Side-chain requirements of a minibinder against a MobA/MobL family protein

A surface of amides, charges and scattered aromatic rings poses a problem of compensation: polar groups that give up water on binding need new partners, while nonpolar groups need a close fit. The target here, a MobA/MobL family protein from Eubacteriales, presents such a surface across helices, strands and loops. All structures and binding outcomes described below are computational predictions, not measurements.

Target sequence: MPCPHNEITIVQRSQRQSAVAAAAYQSGEKLFCEYDQQVKHYPEKRGIVHNEILLPANAPPEYADRNTLWNAAEAVGKQWNSQLARRWVLTIPREIPPDQYAVLVREFCEQQFVSKDMIVDFAIHDPYPPGHNPHVHVMLTMRAIDEHGKWLPKSRKVYDLDENGERIKLPSGRWKSHKEDTVDWNDQKYCEIWRHEWEVIQNRYLEANDRPERVDLRSYARQ

Starting design, a 64-residue minibinder: MEYSESEFLWFFSNLAEDAEDDDGRIVDDDGRARRVAREALAFARRHPERFSPEDLRFYERVLR

In silico complex, binder last:
Amino acid sequence: MPCPHNEITIVQRSQRQSAVAAAAYQSGEKLFCEYDQQVKHYPEKRGIVHNEILLPANAPPEYADRNTLWNAAEAVGKQWNSQLARRWVLTIPREIPPDQYAVLVREFCEQQFVSKDMIVDFAIHDPYPPGHNPHVHVMLTMRAIDEHGKWLPKSRKVYDLDENGERIKLPSGRWKSHKEDTVDWNDQKYCEIWRHEWEVIQNRYLEANDRPERVDLRSYARQ
Amino acid sequence: MEYSESEFLWFFSNLAEDAEDDDGRIVDDDGRARRVAREALAFARRHPERFSPEDLRFYERVLR
């Protein structure tokens, strides 16, 4: 299918993508994108059964509004090649009762993303019950928010120091420096950690509902 | 080093974006951006649909 299951993608401005457009698509809501001054609306989407934004404690409460949130995320990306959001499309086993879908997804997102100070916008799509598994669309912010509600940079320049604590001049005349990431969210380990934790929570819910079915997401071993 | 599509996006998503200063100049004093650009171009040969021409030109600029 066109949107691969269990694969994380990036909303990239260089690909002519928009965080506001992606949020409109997954939520089915009409949103206005300030960056390009266009309405984003995909009314043909069917089977959207849940929409929810989860905020970490330090996030401004106005980011509970989807249009406000994703316009802010769009605006803070100031470069032509800005990467504006992380997206993940997941499936829930049909064997889990539908009235538990939102609780399951919320628990997962709080444990894995909100606990790291990401803002989460998720939607549950179930357009073809009972024959098909529902899909979960997750959008994640890619910049942390500080204790004052301000977006942090993704990385900071740090000047290298010699043994006397002084900056080191390069032959170019610039001071030697390196970049330090503000957060570790792009670490490769998360590809496997988040896939594994998604498997774990689904199997816990299946067991809690006395279901024998189990999910096996050992894709890193089999890919 | 071989990467799946997902692993590539996670590993490289911020590094290439950060190499350009406010004036559009490439700054790579620690070699981080050059390493990322080299791997991105190798990945792009295997997955050309994942990259815009602008992305590819950017990675090539980093390596010059």

The binder meets the target through its first helix, the loop that follows, and parts of its second and third helices. Every replacement is in the binder, and each mutant is compared with the reference, the best design so far, which is initially the starting design.

(1) The replacement p.Val27Ile enlarges a loop residue that only grazes target Arg174. Introducing it is predicted to leave binding intact, and the reference is unchanged. Ile27 packs against target Lys157, His178 and Lys179, while binder Glu20 and Asp29 gain hydrogen bonds. These additional contacts evidently bring no net benefit.

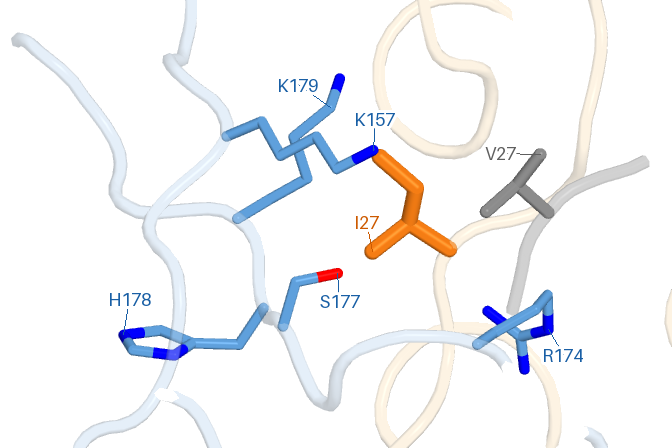
The site of p.Val27Ile, with the old side chain in gray, the new one in orange, and target Lys157, Arg174, Ser177, His178 and Lys179 in blue. Dashes in these pictures mark polar contacts in a single prediction; the text counts only contacts that most of the models share.

(2) In p.Asp29Tyr, an aromatic ring takes the place of a loop carboxylate that packs against target Leu170 and forms a salt bridge with Arg174. The mutant is predicted to bind more loosely than the reference and is discarded. No reliable complex is obtained. Tyrosine cannot pair charges with the arginine, and its bulk may also suit this loop poorly.

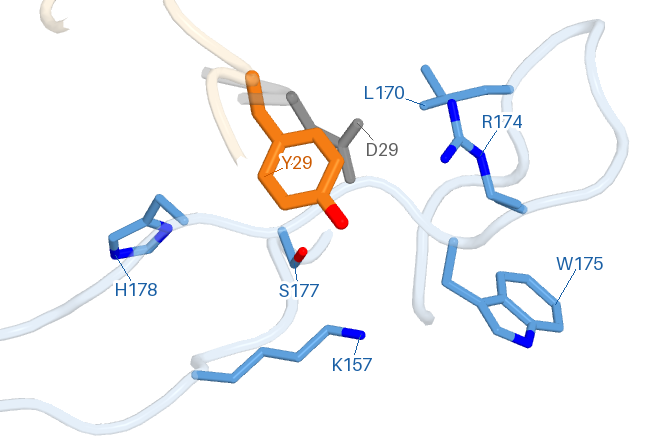
The replacement p.Asp29Tyr among target Leu170, Arg174, Trp175, Ser177 and His178.

(3) Binder Ser52, a loop residue in marginal contact with target Ser14 and Gln15, is lengthened by p.Ser52Gln. Checked in silico, this looks like a step down in binding and is not kept. The binder's placement becomes uncertain, which such slight contacts do not explain. Serine may help shape the approach to the third helix.

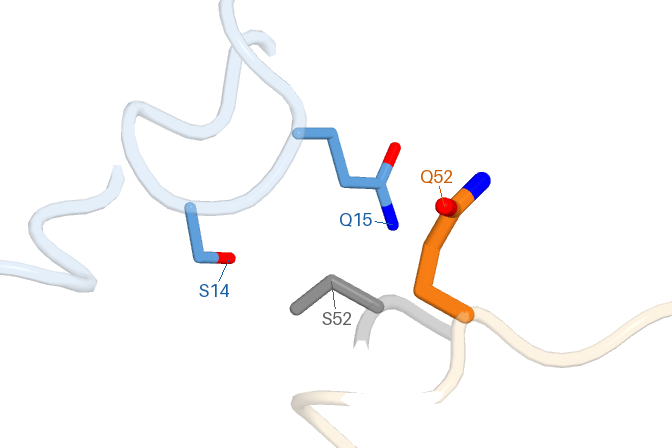
The replacement p.Ser52Gln beside target Ser14 and Gln15.

(4) With p.Val27Gln, the valine at the fringe of target Arg174 becomes a polar amide. The prediction points to no real change in affinity, so valine stays. Gln27 also only brushes Arg174, suggesting that the amide finds no useful partner.

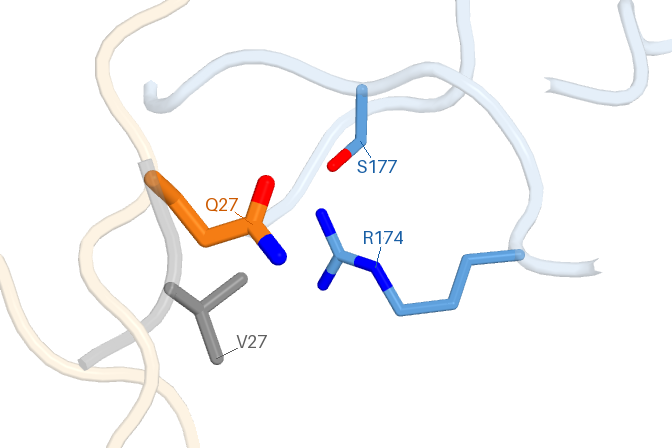
The replacement p.Val27Gln near target Arg174 and Ser177.

(5) The replacement p.Val27Ala trims the same lightly engaged side chain to a methyl group. This mutant is computed to bind about as strongly as the reference, which stands. Ala27 makes no persistent target contact. Binder Asp29 loses its salt bridge to target Arg174 and binder Arg25 approaches that like charge, while binder Asp21 gains a salt bridge to target Lys157. Position 27 thus appears permissive, and the Asp29 bridge can apparently be traded for other contacts.

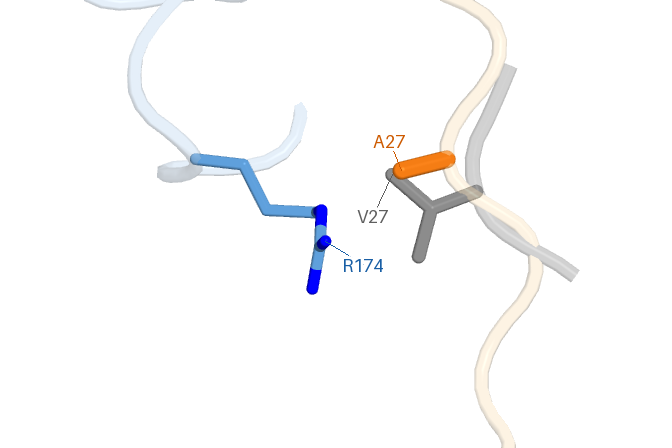
The replacement p.Val27Ala with target Arg174.

(6) Two loop replacements are combined: p.Tyr3Phe, at a residue with no steady hold on the target, and p.Ser52Pro, at the serine skirting target Ser14 and Gln15. In the model, the pair appears to leave the binder worse at binding, and neither is retained. No dependable arrangement emerges. Proline restricts the backbone, and a preference for serine would agree with mutant 3, but the lost tyrosine hydroxyl could also contribute.

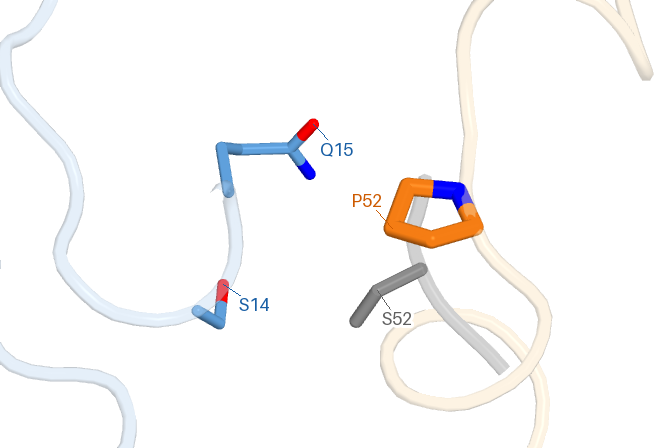
The replacement p.Ser52Pro beside target Ser14 and Gln15.

(7) In the first helix, p.Asn14Arg substitutes a long cation for an amide that hydrogen bonds to target Asn186. Introducing it is expected to preserve binding at about the same level, and the reference holds. Arg14 instead packs against target Asp181 and forms a salt bridge with it. One polar interaction seems to have been exchanged for another of similar worth.

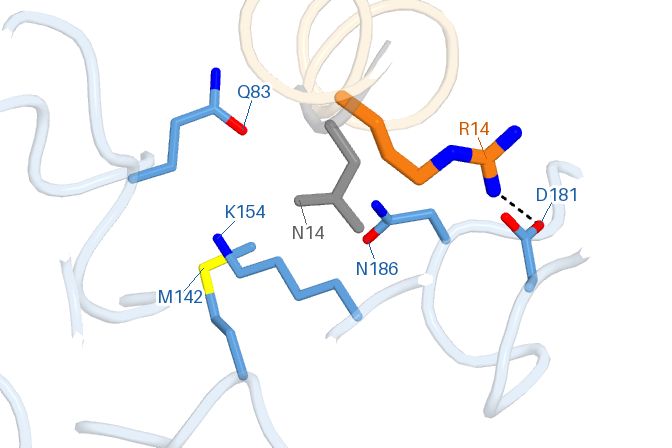
The replacement p.Asn14Arg among target Gln83, Met142, Lys154, Asp181 and Asn186.

(8) The replacement p.Glu54Tyr alters a third-helix residue that lies against target Trp80. The modelled association is probably looser than that of the reference, so glutamate is kept. The mutant has no well-defined position on the target. Although two aromatic rings can stack favorably, a rigid tyrosine may fit less easily here than a flexible glutamate.

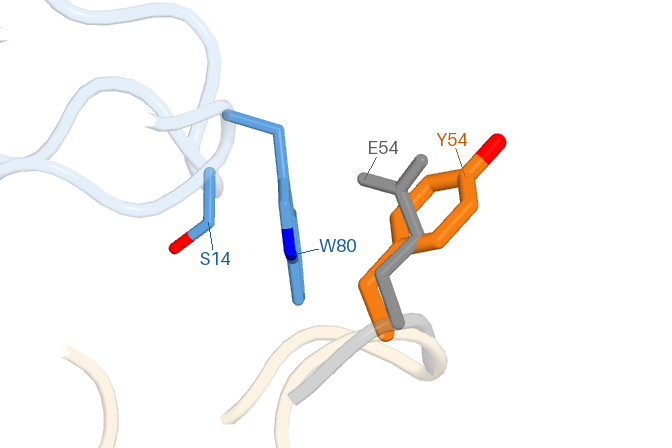
The replacement p.Glu54Tyr with target Ser14 and Trp80.

(9) Binder Asp30 rests on target His178, and p.Asp30Gln makes this loop residue longer and neutral. In silico the exchange looks even, and it is not adopted. Gln30 keeps the histidine contact and adds a hydrogen bond to target Asp160, while binder Val27 settles against target His178 and Lys179. A negative charge therefore seems unnecessary at position 30.

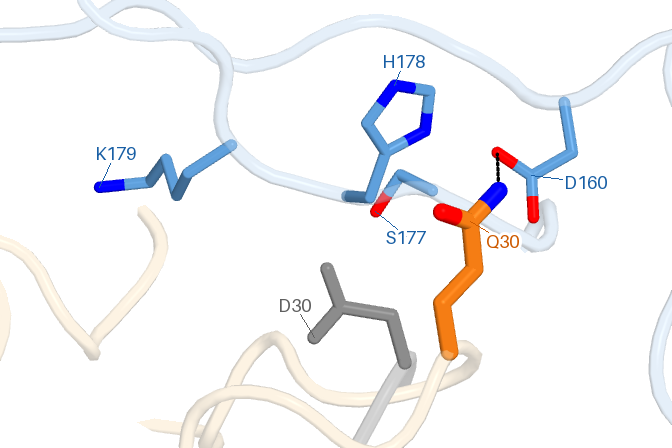
The replacement p.Asp30Gln among target Asp160, Ser177, His178 and Lys179.

(10) Here p.Tyr3Arg, at a residue lacking stable target contact, accompanies p.Asp55Tyr, which removes a third-helix carboxylate hydrogen bonded to target Ser14 and Gln15. The prediction signals a possible loss of affinity, and both are dropped. The complex cannot be placed with confidence. Losing a compact hydrogen-bond acceptor is a plausible cause, but the two replacements cannot be separated.

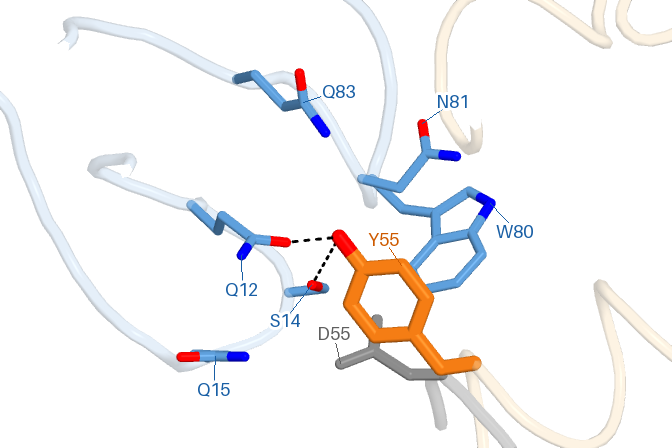
The replacement p.Asp55Tyr near target Gln12, Ser14, Gln15, Trp80, Asn81 and Gln83.

(11) The pair p.Phe11Thr and p.Asn14Thr changes two first-helix residues, one packed against target Gln188 and the other hydrogen bonded to target Asn186. The mutant is computed to bind about as well as the reference and does not displace it. The binder shifts: Thr11 scarcely reaches Gln188, whereas Thr14 packs against Asn186 and hydrogen bonds to target Gln83. These new contacts may offset the loss of the ring.

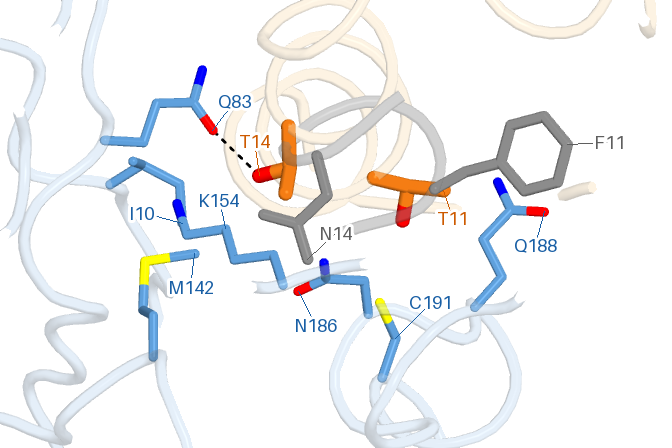
The replacements p.Asn14Thr and p.Phe11Thr among target Ile10, Gln83, Asn186, Gln188 and Cys191.

(12) Also in the first helix, p.Leu9Arg is combined with p.Glu17Asp. Leu9 only skims target Ile8 and Gln12, whereas Glu17 hydrogen bonds to target Ser82 and the Gln83 backbone and forms a salt bridge with Lys154. In the model, the pair appears to impair binding, and it is set aside. No trustworthy geometry results. Aspartate, one methylene shorter, may fail to reach the partners of glutamate, although this mutant cannot assign the loss to either replacement.

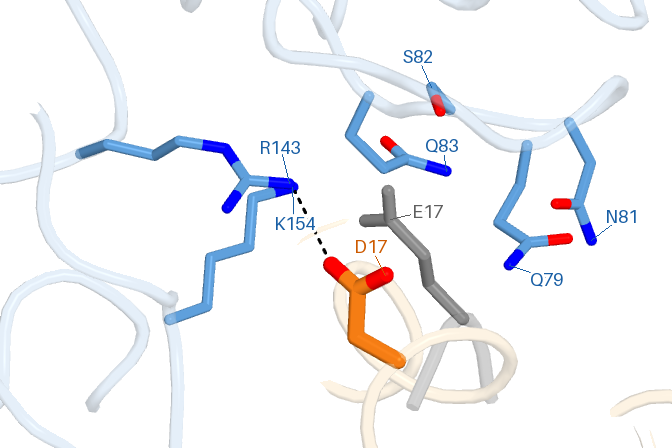
The replacement p.Glu17Asp near target Asn81, Ser82, Gln83 and Lys154.

(13) The replacement p.Trp10Arg removes a first-helix indole packed against target Ile8, Tyr190, Cys191 and Trp194. Introducing it is predicted to lower binding, so tryptophan remains. The mutant has no convincing docked position. These neighbors form a largely nonpolar pocket, which probably rewards a broad ring and offers little compensation for burying a charge.

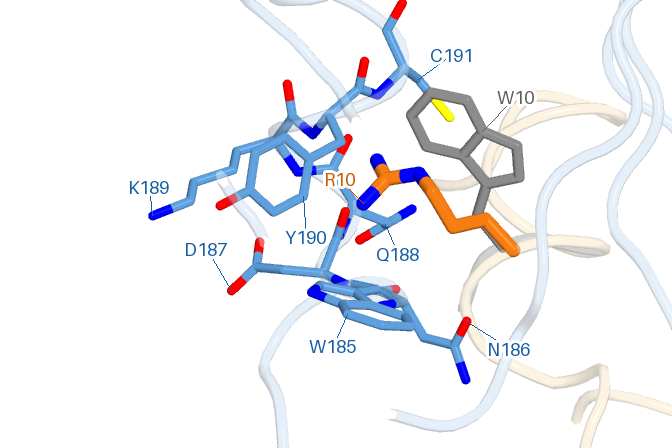
The replacement p.Trp10Arg, laid onto the earlier design's pose, with target Trp185, Asn186, Gln188, Tyr190 and Cys191.

(14) The replacements p.Asn14Tyr and p.Asp55Glu enlarge two hydrogen-bonding residues, the first partnered with target Asn186 and the second with target Ser14 and Gln15. The modelled complex is probably tighter, and this mutant becomes the reference. Tyr14 packs against target Met142, Lys154 and Asn186, while Glu55 retains hydrogen bonds to both partners and adds packing against them. Binder Phe11 also reaches target Cys191. Fuller packing with preserved polar contacts may explain the gain, though neither replacement can be credited alone.

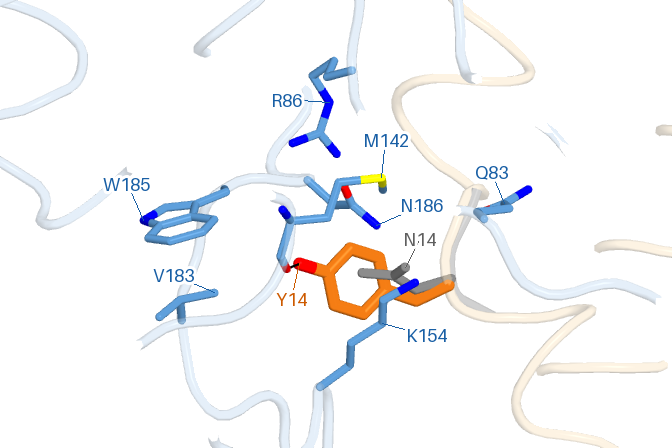
The replacement p.Asn14Tyr among target Gln83, Arg86, Met142, Lys154 and Asn186.

(15) On this background, p.Glu20Gln neutralizes a loop residue in slight contact with target Gln79 and Trp80. In silico it looks like an improvement in binding and is carried forward. Gln20 packs against Gln79 and hydrogen bonds to target Asn81; binder Tyr3 and Tyr14 gain hydrogen bonds to target Gln188 and Asp181, respectively. An amide can both donate and accept hydrogen bonds and is easier to desolvate than a carboxylate, which may suit this uncharged patch.

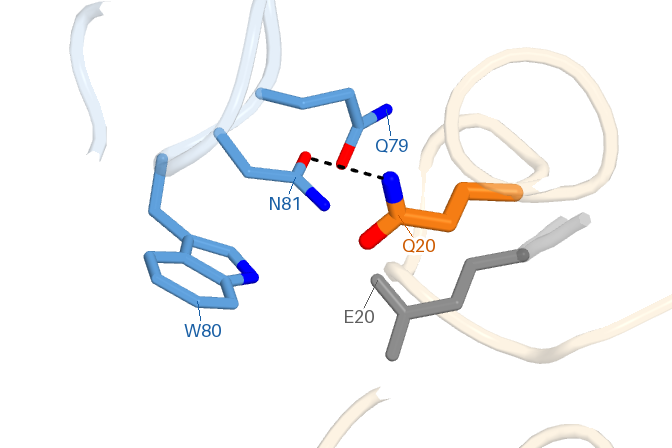
The replacement p.Glu20Gln with target Gln79, Trp80 and Asn81.

(16) Next, p.Leu9Arg is made alone, at a leucine that now lightly touches target Ile10, Gln12 and Gln83. The prediction indicates a possible gain in affinity, and the mutant becomes the reference. Arg9 packs against target Ile10 and Gln15 and hydrogen bonds through its backbone to Gln83. Binder Trp10 also gains contact with Ile10, although binder Glu7 loses a salt bridge to target Arg195. Arginine's long chain and polar tip plausibly suit this mixed surface. The result casts suspicion on p.Glu17Asp in mutant 12, but the backgrounds differ.

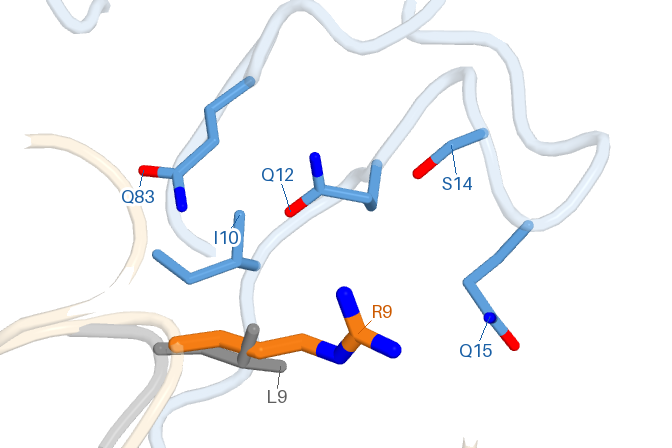
The replacement p.Leu9Arg among target Ile10, Gln12, Ser14, Gln15 and Gln83.

(17) The replacement p.Asp18Asn removes the charge from a first-helix residue that packs against target Lys154 and hydrogen bonds through its backbone to Lys179. This mutant is computed to bind far more weakly than the reference and is rejected. Asn18 keeps the backbone bond but loses the Lys154 contact, and binder Tyr3, Ser6 and Glu7 lose contacts as well. Because the two side chains are nearly the same size, lost attraction to the nearby lysines is a likely cause.

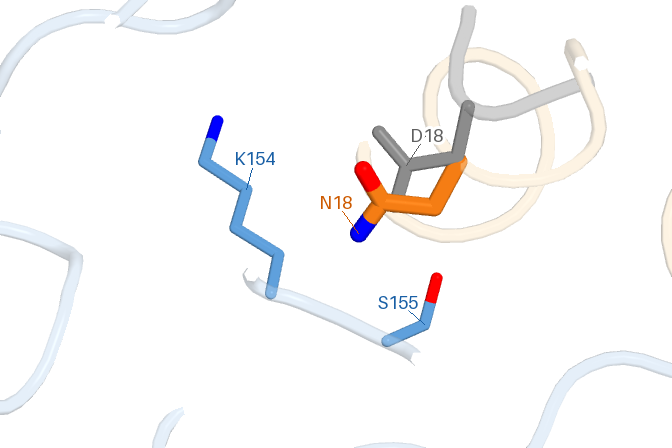
The replacement p.Asp18Asn with target Lys154 and Ser155.

The best design overall is mutant 16, which carries p.Leu9Arg, p.Asn14Tyr, p.Glu20Gln and p.Asp55Glu. It is predicted to bind far better than the starting design, and its interface is modelled with confidence.

Final design: MEYSESEFRWFFSYLAEDAQDDDGRIVDDDGRARRVAREALAFARRHPERFSPEELRFYERVLR

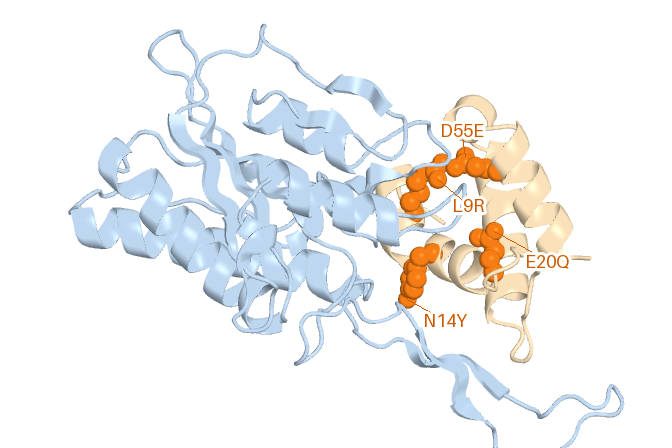
The whole final complex, with the target in pale blue, the binder in pale orange, and side chains that differ from the start as orange spheres.

The predictions favor a first helix that joins an aromatic anchor to well-placed polar groups. Binder Trp10 fills the pocket of target Ile8, Ile10, Tyr190, Cys191 and Trp194, and Asp18 supplies a carboxylate beside target Lys154. Position 17 appears to want the reach of glutamate, which in the final model hydrogen bonds to target Gln12 and Gln83. Arginine is favored at position 9, against target Ile10 and Gln15, and a neutral amide at loop position 20, against target Gln79 and Asn81. Tyr14 near target Asn186 and Glu55 at target Ser14 and Gln15 are favored as a pair, while binder Glu54 and Phe58 cover target Trp80.

The predictions disfavor arginine at binder position 10, neutralizing Asp18, tyrosine at positions 29 and 54, and glutamine in place of Ser52. Proline at 52, tyrosine at 55 and aspartate at 17 are suspect, though each is tested only alongside another replacement. Positions 27 and 30 tolerate the alternatives tried, but additional contacts there bring no predicted gain in affinity.